User: The target is a bacterial PH domain-containing protein.

Target sequence: MGKKDFDEFIKKQRAKADEEREINWSMKRDEWLTCLDQLYKKILSMMKKYTESGDVSVEYREKAINEEWIGEYKAKIMILKFKGNEVSFDPIGTILIGAKGRVDLKGSAGTVKFVLVNKQSVGLREKAAIHVSGGSKTEPKEQEPEKIEWDWKIATPPPRIKYIELNEESFFDALMEVING

Starting binder: QSIEELVEYFYEEVLVDEFLEEASSYTKKEFKKLLKEFIEETLEENGLDFDEEEIAKKVIKKLEKFFFLNQ

Predicted complex (target, then binder):
């Protein structure tokens, strides 16, 4: 096989890989935005009593997010307003250590992170096997990423970050944390 | 000693779980800020005069795959 033929093969493989990489990032962006909308629906479901009574109003603001490889895209900031208080759900992005998406719940007293992770994940320690440093601990012949079920969870503050299930109790605990501390 | 040796040193220090555990869900920008503070403090404690921004950028480049592990 000639060197010239190999050079052409390599160039074709590079061009194909570049095309596939671009398509994958666009798909991952769309998946992230879908998960973001699902999060907001879940939150509004938990807030239904208060939004229907008029005690809480909902507003949206667009933000531009610029992420490496993905490029620029728009996402919605959701804002909850109630007497004397305002909180926002600020979508941060997808290129993160150990998570596939992040939204920051922000209030006057602080911030709580909502993270999009594998449904079975309980914290970064479970992901130690995906770090280079630990070597192999358990290699369950596990599956492709697109078969992983994603779930929104609440990350506790460091040290020893844990992922808490997102439900009515944890959501309102987080809400009160960012309002009152 | 050399900037390359420092980059390797800090790269290895970051791979210890405690650093990455604190940086869970961080963006590159947030991680770079945390890493720069760590580098600056370490250099100061050892009397070394290097550009912590340059070291941080190079360490982050070596760590880039960790920002994609669950994509």
């Amino acid at each position: 096989m000639g060197k010239k033929d190999f050079d052409e093969f390599i160039k074709k493989q590079r061009a194909k890989a570049d095309e596939e990489r671009e398509i994958n990032w666009s798909m991952k962006r769309d998946e992230w935005l879908t998960c973001l909308d699902q999060l907001y629906k879940k939150i509004l479901s938990m807030m239904k009593k208060y939004t229907e009574s008029g005690d809480v109003s909902v507003e949206y603001r667009e933000k531009a997010i610029n992420e490496e490889w993905i490029g620029e895209y728009k996402a919605k900031i959701m804002i909850l307003k109630f007497k004397g208080n305002e909180v926002s759900f600020d979508p941060i992005g997808t290129i993160l250590i150990g998570a596939k998406g992040r939204v920051d719940l922000k209030g006057s007293a602080g911030t709580v992170k909502f993270v999009l992770v594998n449904k079975q994940s309980v914290g970064l320690r479970e992901k130690a096997a995906i770090h280079v440093s630990g070597g192999s601990k358990t290699e369950p012949k596990e599956q492709e990423p697109e078969k992983i079920e994603w779930d929104w969870k609440i990350a506790t503050p460091p040290p020893r970050i844990k992922y808490i299930e997102l439900n009515e109790e944890s959501f309102f605990d987080a809400l009160m944390e960012v309002i009152n501390g | 000693q050399s900037i390359e040796e420092l980059v390797e040193y800090f790269y290895e220090e970051v791979l210890v779980d405690e650093f990455l555990e604190e940086a869970s869900s961080y963006t590159k920008k947030e991680f770079k800020k945390l890493l720069k503070e760590f580098i600056e403090e370490t250099l100061e404690e050892n009397g070394l005069d290097f550009d912590e921004e340059e070291i941080a950028k190079k360490v982050i480049k070596k760590l880039e795959k960790f920002f994609f592990l669950n994509q």

Advisor: Every structure and outcome here is a computer prediction, and none is an experimental measurement.

User: The first mutant swaps binder Asn70Leu. This loop asparagine rests against target Lys100 and hydrogen-bonds to it through its backbone. What happens?

Advisor: The modelled interface deteriorates, so the starting design remains the running best. Leu70 only grazes target Lys127, the binder shifts, and its Phe67 and Phe68 lose some packing. A polar side chain probably suits this spot better.

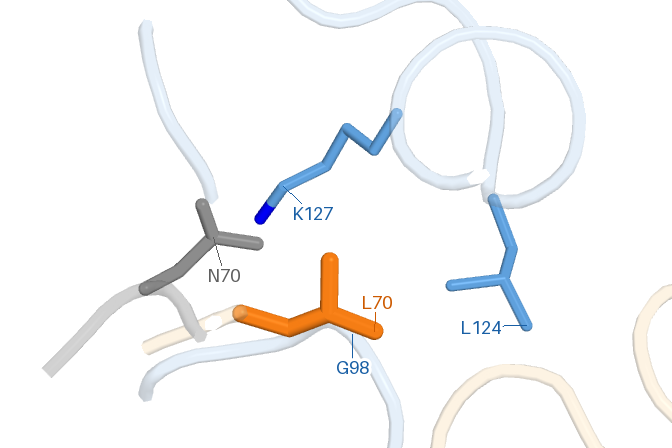
Asn70Leu near target Gly98, Leu124 and Lys127, with the old side chain gray, the new one orange and target residues blue. In every panel, a dashed line is a polar contact in that particular model; the text counts only contacts that most of the models share.

User: What about Leu20Ser, Ser25Thr and Ile60Val? Leu20 brushes target Ile97 and Leu124, Ser25's backbone bonds to target Ile97 and Arg102, and Ile60 has no regular contact.

Advisor: The modelled interface deteriorates sharply, and the binder cannot be placed reliably. Branched threonine may strain the loop's backbone bonds, but either other swap could contribute.

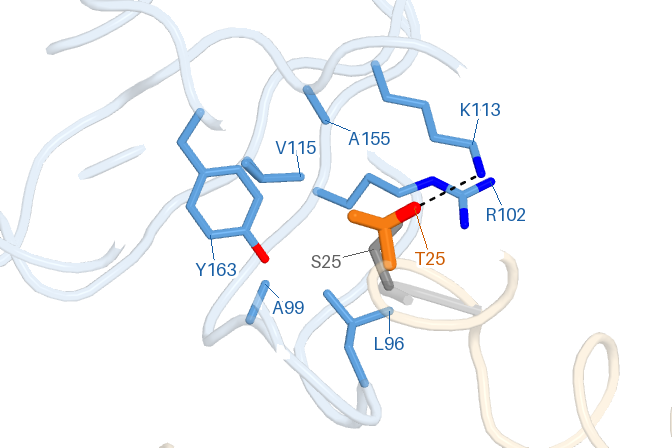
Ser25Thr with target Leu96, Ala99 and Arg102.

User: And Leu15Asp, Glu30Gln and Phe67Trp? Leu15 makes no steady contact, Glu30 forms a salt bridge with target Arg102, and Phe67 lies against target Ile95, Leu96 and Ile97.

Advisor: This mutant's modelled interface deteriorates severely, leaving no trustworthy pose. Glutamine lacks the charge for a salt bridge, tryptophan may be too bulky, and aspartate may unsettle the first helix. Their effects cannot be separated.

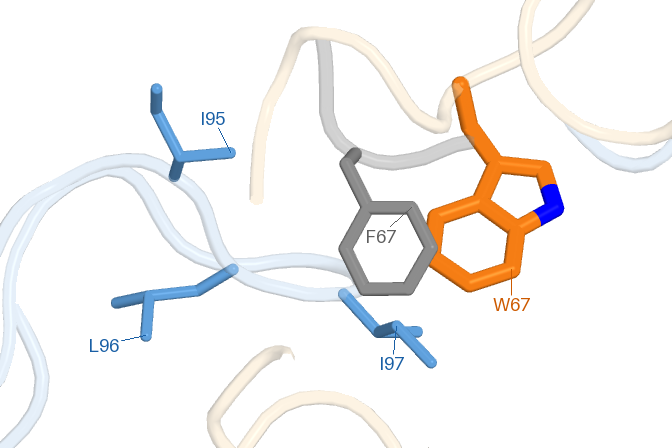
Phe67Trp beside target Ile95, Leu96 and Ile97.

User: Phe31, in the binder's second helix, sits against target Ile97. How does Phe31Lys fare?

Advisor: This swap alone makes the modelled interface deteriorate greatly, and the pose becomes uncertain. A charged lysine is likely a poor substitute for a ring covering hydrophobic surface.

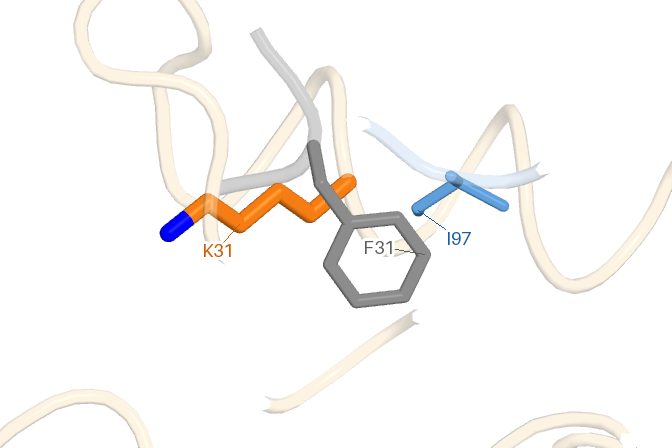
Phe31Lys next to target Ile97.

User: Take Ser24Ala, Lys28Asp and Phe66Tyr. Ser24 touches target Leu124 and Ile161 and hydrogen-bonds to target Tyr163. Lys28 pairs with target Glu68, and Phe66 leans on target His131.

Advisor: The modelled interface deteriorates. Ala24 keeps the packing without the hydrogen bond, Asp28 brings negative charge near target Glu68, and Tyr66 has no stable partner in the shifted pose. Charge repulsion is a plausible cause, though not an isolated one.

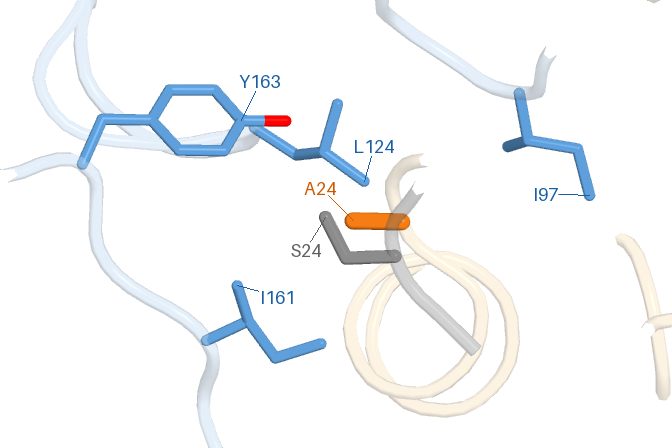
Ser24Ala among target Leu124, Ile161 and Tyr163.

User: What of Glu21Arg, Glu22Asn and Phe67Lys? Glu21 makes a salt bridge with target Arg160, Glu22 skims target Pro158 and Ile161, and Phe67 covers target Ile95 through Ile97.

Advisor: A large deterioration of the modelled interface follows, with no dependable placement. The mutant removes two acids near a target arginine and puts charge on a hydrophobic patch; either could be responsible.

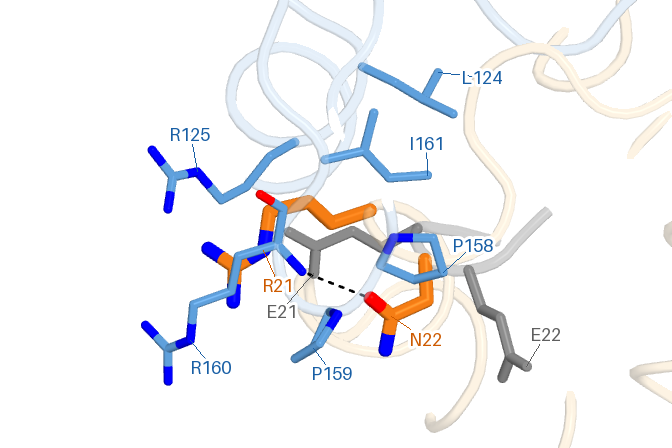
Glu21Arg and Glu22Asn near target Arg125, Pro158, Arg160 and Ile161.

User: How about Ala23Ser with Ser25Gly? Ala23 hardly reaches target Ile97, while Ser25 has those backbone bonds to target Ile97 and Arg102.

Advisor: The modelled interface improves, making this the running best. Gly25 keeps both bonds, and Ser23 lightly touches target Ile97 and Ile161. Binder Glu22 gains a hydrogen bond to target Arg160's backbone and binder Lys28 reaches target Ile95, though some other packing goes. Glycine may let the loop settle more comfortably, but the credit belongs to the pair.

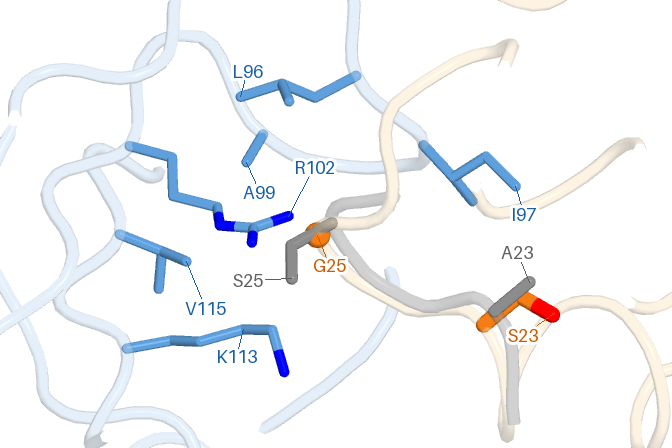
Ala23Ser and Ser25Gly near target Ile97, Ala99 and Arg102.

User: Val16, in the first helix, has no consistent target contact. What does Val16Leu do?

Advisor: The modelled interface is essentially unchanged, so the swap is not kept. Leu16 just reaches target Val132, and binder Leu69 picks up target Trp69, apparently too little to matter.

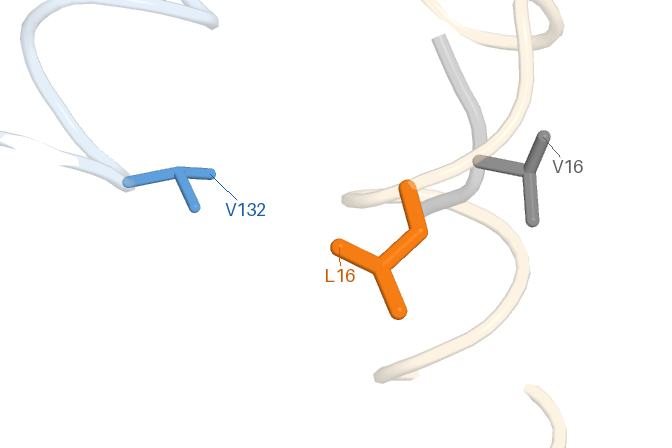
Val16Leu beside target Val132.

User: And Ser24Gln? The serine still touches target Leu124 and Ile161 and bonds to target Tyr163.

Advisor: The modelled interface holds level, and serine stays. Gln24 keeps those contacts, packs against target Gly123 and Tyr163, and bonds to the backbones of target Leu124 and Ile161. The cost of burying a flexible polar side chain may offset the extra bonds.

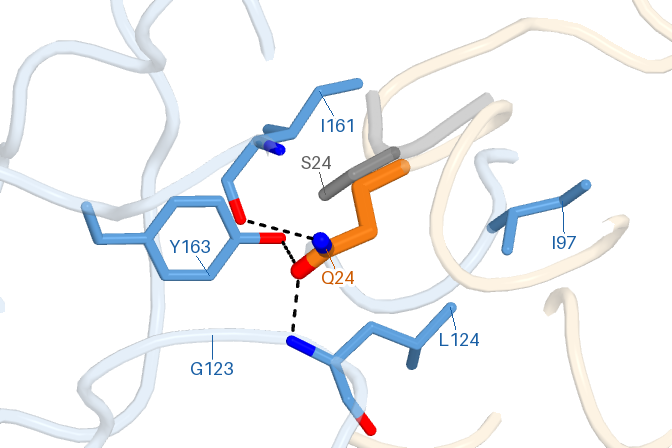
Ser24Gln with target Gly123, Leu124, Ile161 and Tyr163.

User: The binder's C-terminal Gln71 only brushes target Lys28. What comes of Gln71Asn?

Advisor: With this swap the modelled interface improves, giving a new running best. Asn71 hydrogen-bonds to target Lys127 and the backbones of target Leu96 and Ala99, and nestles against target Gly98 and Ala99. Binder Phe66 also packs against target His131. The shorter amide seems to fit this loop and pin down the tail.

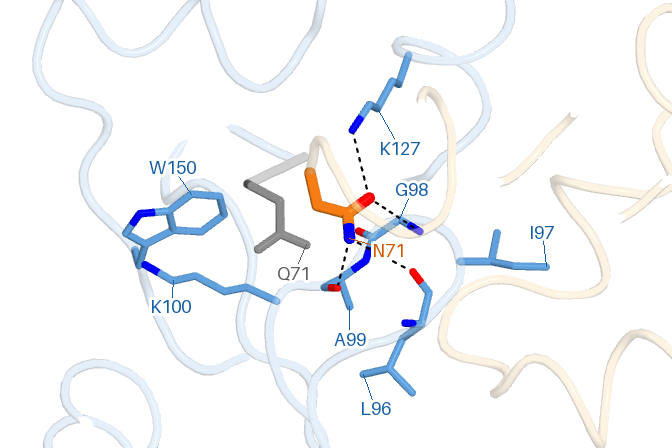
Gln71Asn near target Leu96, Gly98, Ala99 and Lys127.

User: What about Ser24Leu? Ser24 now contacts target Leu124, Ile161 and Tyr163, hydrogen-bonding to the tyrosine.

Advisor: There is no real change in the modelled interface, and the running best stands. Leu24 touches all three plus target Gly123 but cannot make the hydrogen bond, and binder Glu18 and Glu21 lose salt bridges to target Arg125. Hydrophobic gains may balance polar losses.

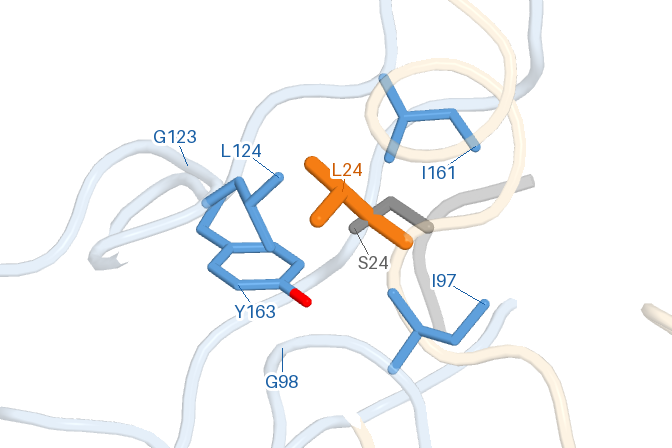
Ser24Leu among target Gly123, Leu124, Ile161 and Tyr163.

User: Suppose Ser24Leu, replacing that same serine, comes with Glu12Val and Phe38Tyr, at helix positions without steady target contacts?

Advisor: The modelled interface improves, and all three swaps enter the running best. Leu24 lies against target Leu124, Ile161 and Tyr163, while Val12 and Tyr38 stay off the target. Binder Phe67 gains packing with target Lys127 and loses a backbone bond to target Gly98. Since Ser24Leu alone is neutral, the other swaps probably contribute, though the contacts do not show how.

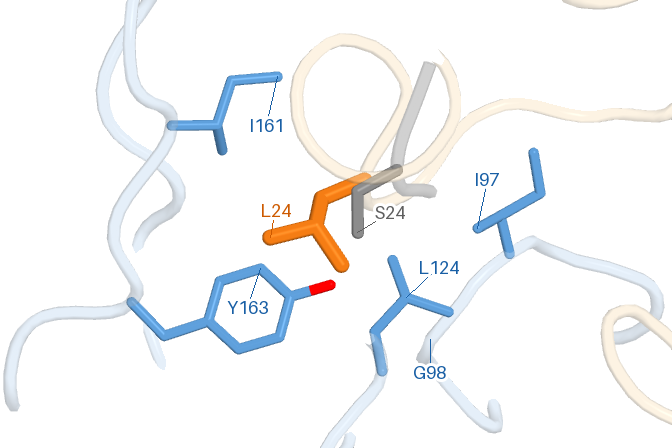
Ser24Leu with target Ile97, Leu124, Ile161 and Tyr163.

User: Tyr11 hydrogen-bonds to target His131. How does Tyr11Val turn out?

Advisor: The modelled interface deteriorates. Val11 has no lasting contact, the pose moves, and binder Leu15 and Phe66 both leave target His131, despite new packing elsewhere. Tyrosine's reach and hydroxyl probably help hold the binder against that target helix.

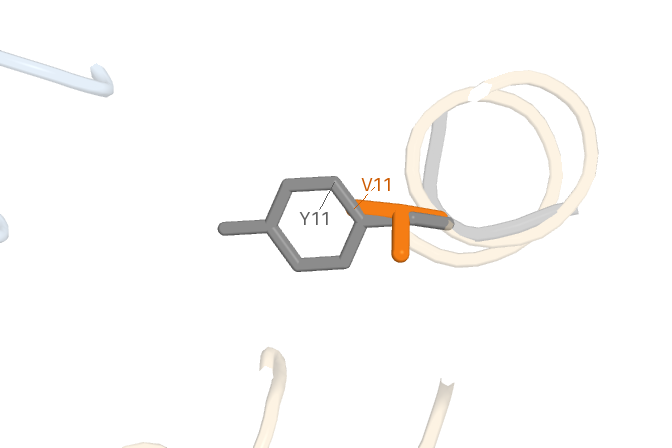
The binder's Tyr11Val swap.

User: And Tyr38Phe with Asn71Gln? Tyr38 is off the interface. Asn71 bonds to target Leu96, Ala99 and Ser121 and lies along target Gly98 through Lys100.

Advisor: Together they make the modelled interface deteriorate. Phe38 stays off the target, while Gln71 bonds to target Leu96 and Lys100 but loses target Gly98, Ala99 and Ser121. That fits the earlier preference for asparagine, although position 38 may contribute.

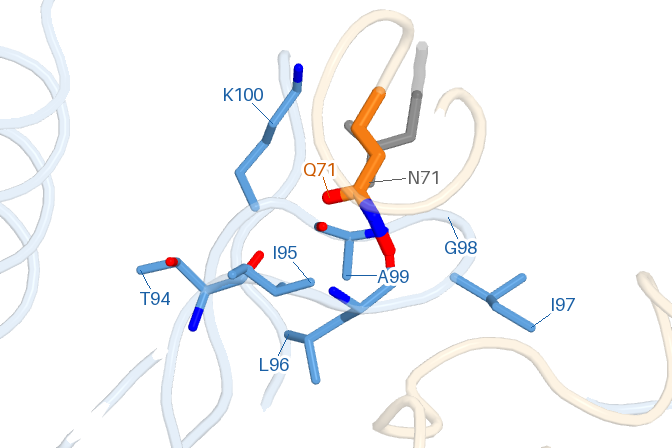
Asn71Gln beside target Leu96, Gly98, Ala99 and Lys100.

User: Asp17, Lys58 and Lys65 have no regular target partners. What happens with Asp17Ser, Lys58Arg and Lys65Tyr?

Advisor: The modelled interface stays much the same, and none is adopted. The new residues find no partners either, which probably explains the tolerance.

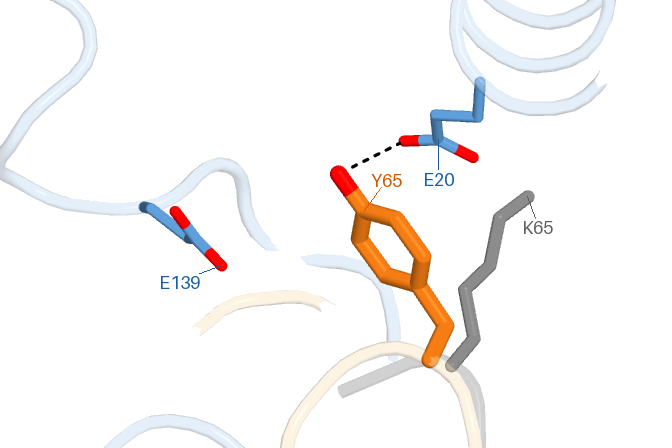
Lys65Tyr near target Glu20 and Glu139.

User: Consider Val16Leu, Gly25Thr and Leu69Ile. Val16 lacks steady contact, Gly25's backbone bonds to target Ile97 and Arg102, and Leu69 touches target Trp69 and Ile95.

Advisor: Here the modelled interface deteriorates heavily. Thr25 keeps both bonds and adds contacts with target Lys113 and Val115, but Ile69 loses target Ile95, and Leu16 has no stable contact. Binder Leu15, Leu24 and Phe66 each lose an interaction. Val16Leu was neutral earlier, so suspicion falls on the other two swaps, especially as threonine at 25 appears in another large setback.

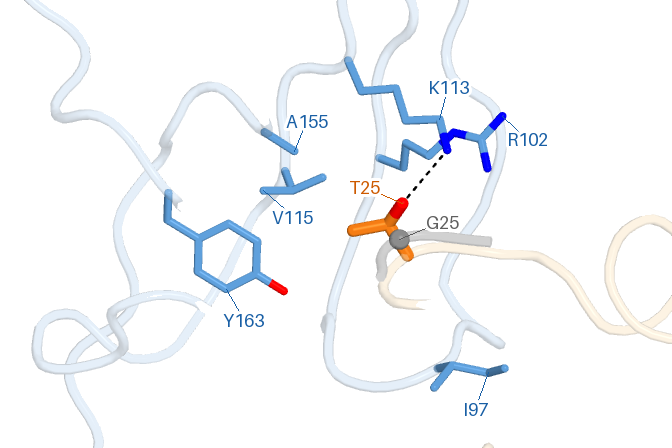
Gly25Thr with target Ile97, Arg102, Lys113 and Val115.

User: What about Phe66Leu? Phe66 packs against target Lys127, His131 and Glu139, and its backbone bonds to that lysine.

Advisor: The modelled interface deteriorates with leucine, which holds none of those contacts. Binder Leu15 and Phe67 also lose target His131. The broad ring likely bridges a surface that leucine cannot span.

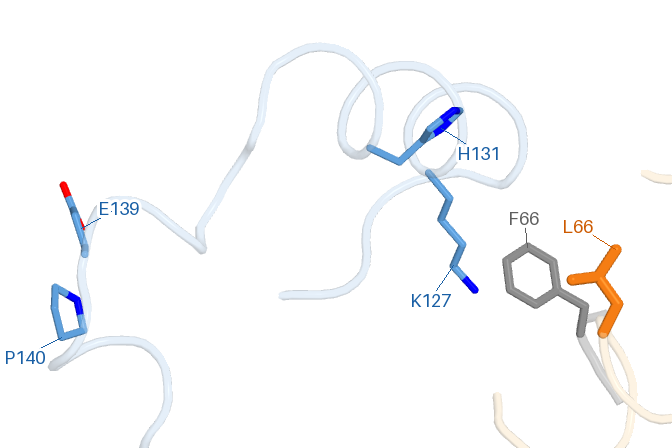
Phe66Leu near target Lys127, His131 and Glu139.

User: Thr27 lightly touches target Ile92, Ile95, Leu96 and Arg102. What does Thr27Tyr do?

Advisor: It causes the modelled interface to deteriorate markedly. Tyr27 presses on target Glu67, Ile92 and Leu96 and bonds to that isoleucine's backbone, but the pose shifts. Binder Glu21 gains contacts, while binder Glu22 loses target Pro159 and Arg160, and binder Leu24 loses target Tyr163. The ring probably levers the loop out of position.

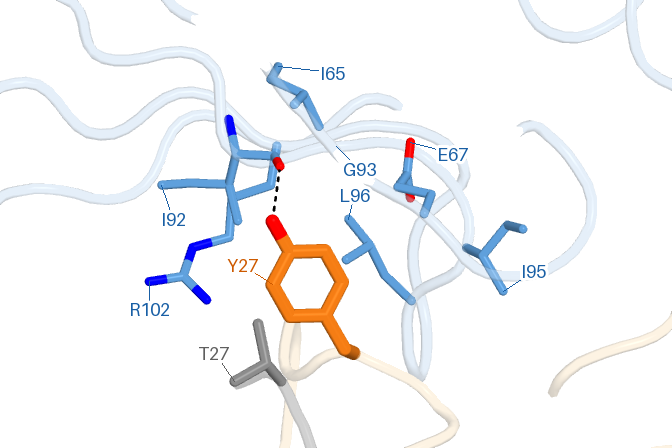
Thr27Tyr among target Glu67, Ile92, Leu96 and Arg102.

User: Which design is best overall?

Advisor: The one carrying Glu12Val, Ala23Ser, Ser24Leu, Ser25Gly, Phe38Tyr and Gln71Asn. Its modelled interface is greatly improved over the start and is predicted with confidence.

Final sequence: QSIEELVEYFYVEVLVDEFLEESLGYTKKEFKKLLKEYIEETLEENGLDFDEEEIAKKVIKKLEKFFFLNN

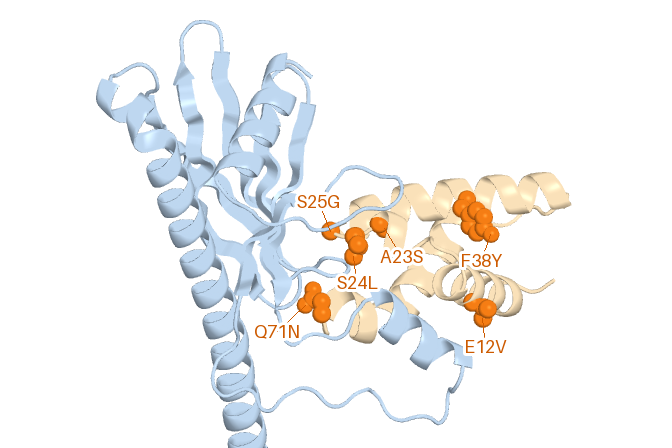
The final complex, with the target pale blue, the binder pale orange and side chains that differ from the start as orange spheres.

User: What does this target want from a binder?

Advisor: The predictions favor a close-fitting loop, with the backbones of binder Gly25 and Tyr26 bonded to target Ile97 and a small residue at 27. Binder position 24 accepts serine, glutamine or leucine against target Leu124, Ile161 and Tyr163.

They also favor hydrophobic cover: binder Phe31 and Phe68 on target Ile97, and binder Leu69 on target Trp69 and Ile95. Around target His131, binder Tyr11 supplies a hydrogen bond while binder Leu15, Phe66 and Phe67 pack. Asparagine is preferred at binder positions 70 and 71.

Charges are complementary in the best model, with binder Glu18, Glu21 and Glu30 meeting target Arg160, Arg125 and Arg102, and binder Lys28 meeting target Glu68, though no single swap tests these pairs.

The predictions argue against lysine at 31, bulk at 27 and losing the rings at 11 or 66. Less certainly, they disfavor threonine at 25, replacing Phe67 and reversing the paired charges. Extra contacts at one position are not expected to help if they displace the rest of the binder.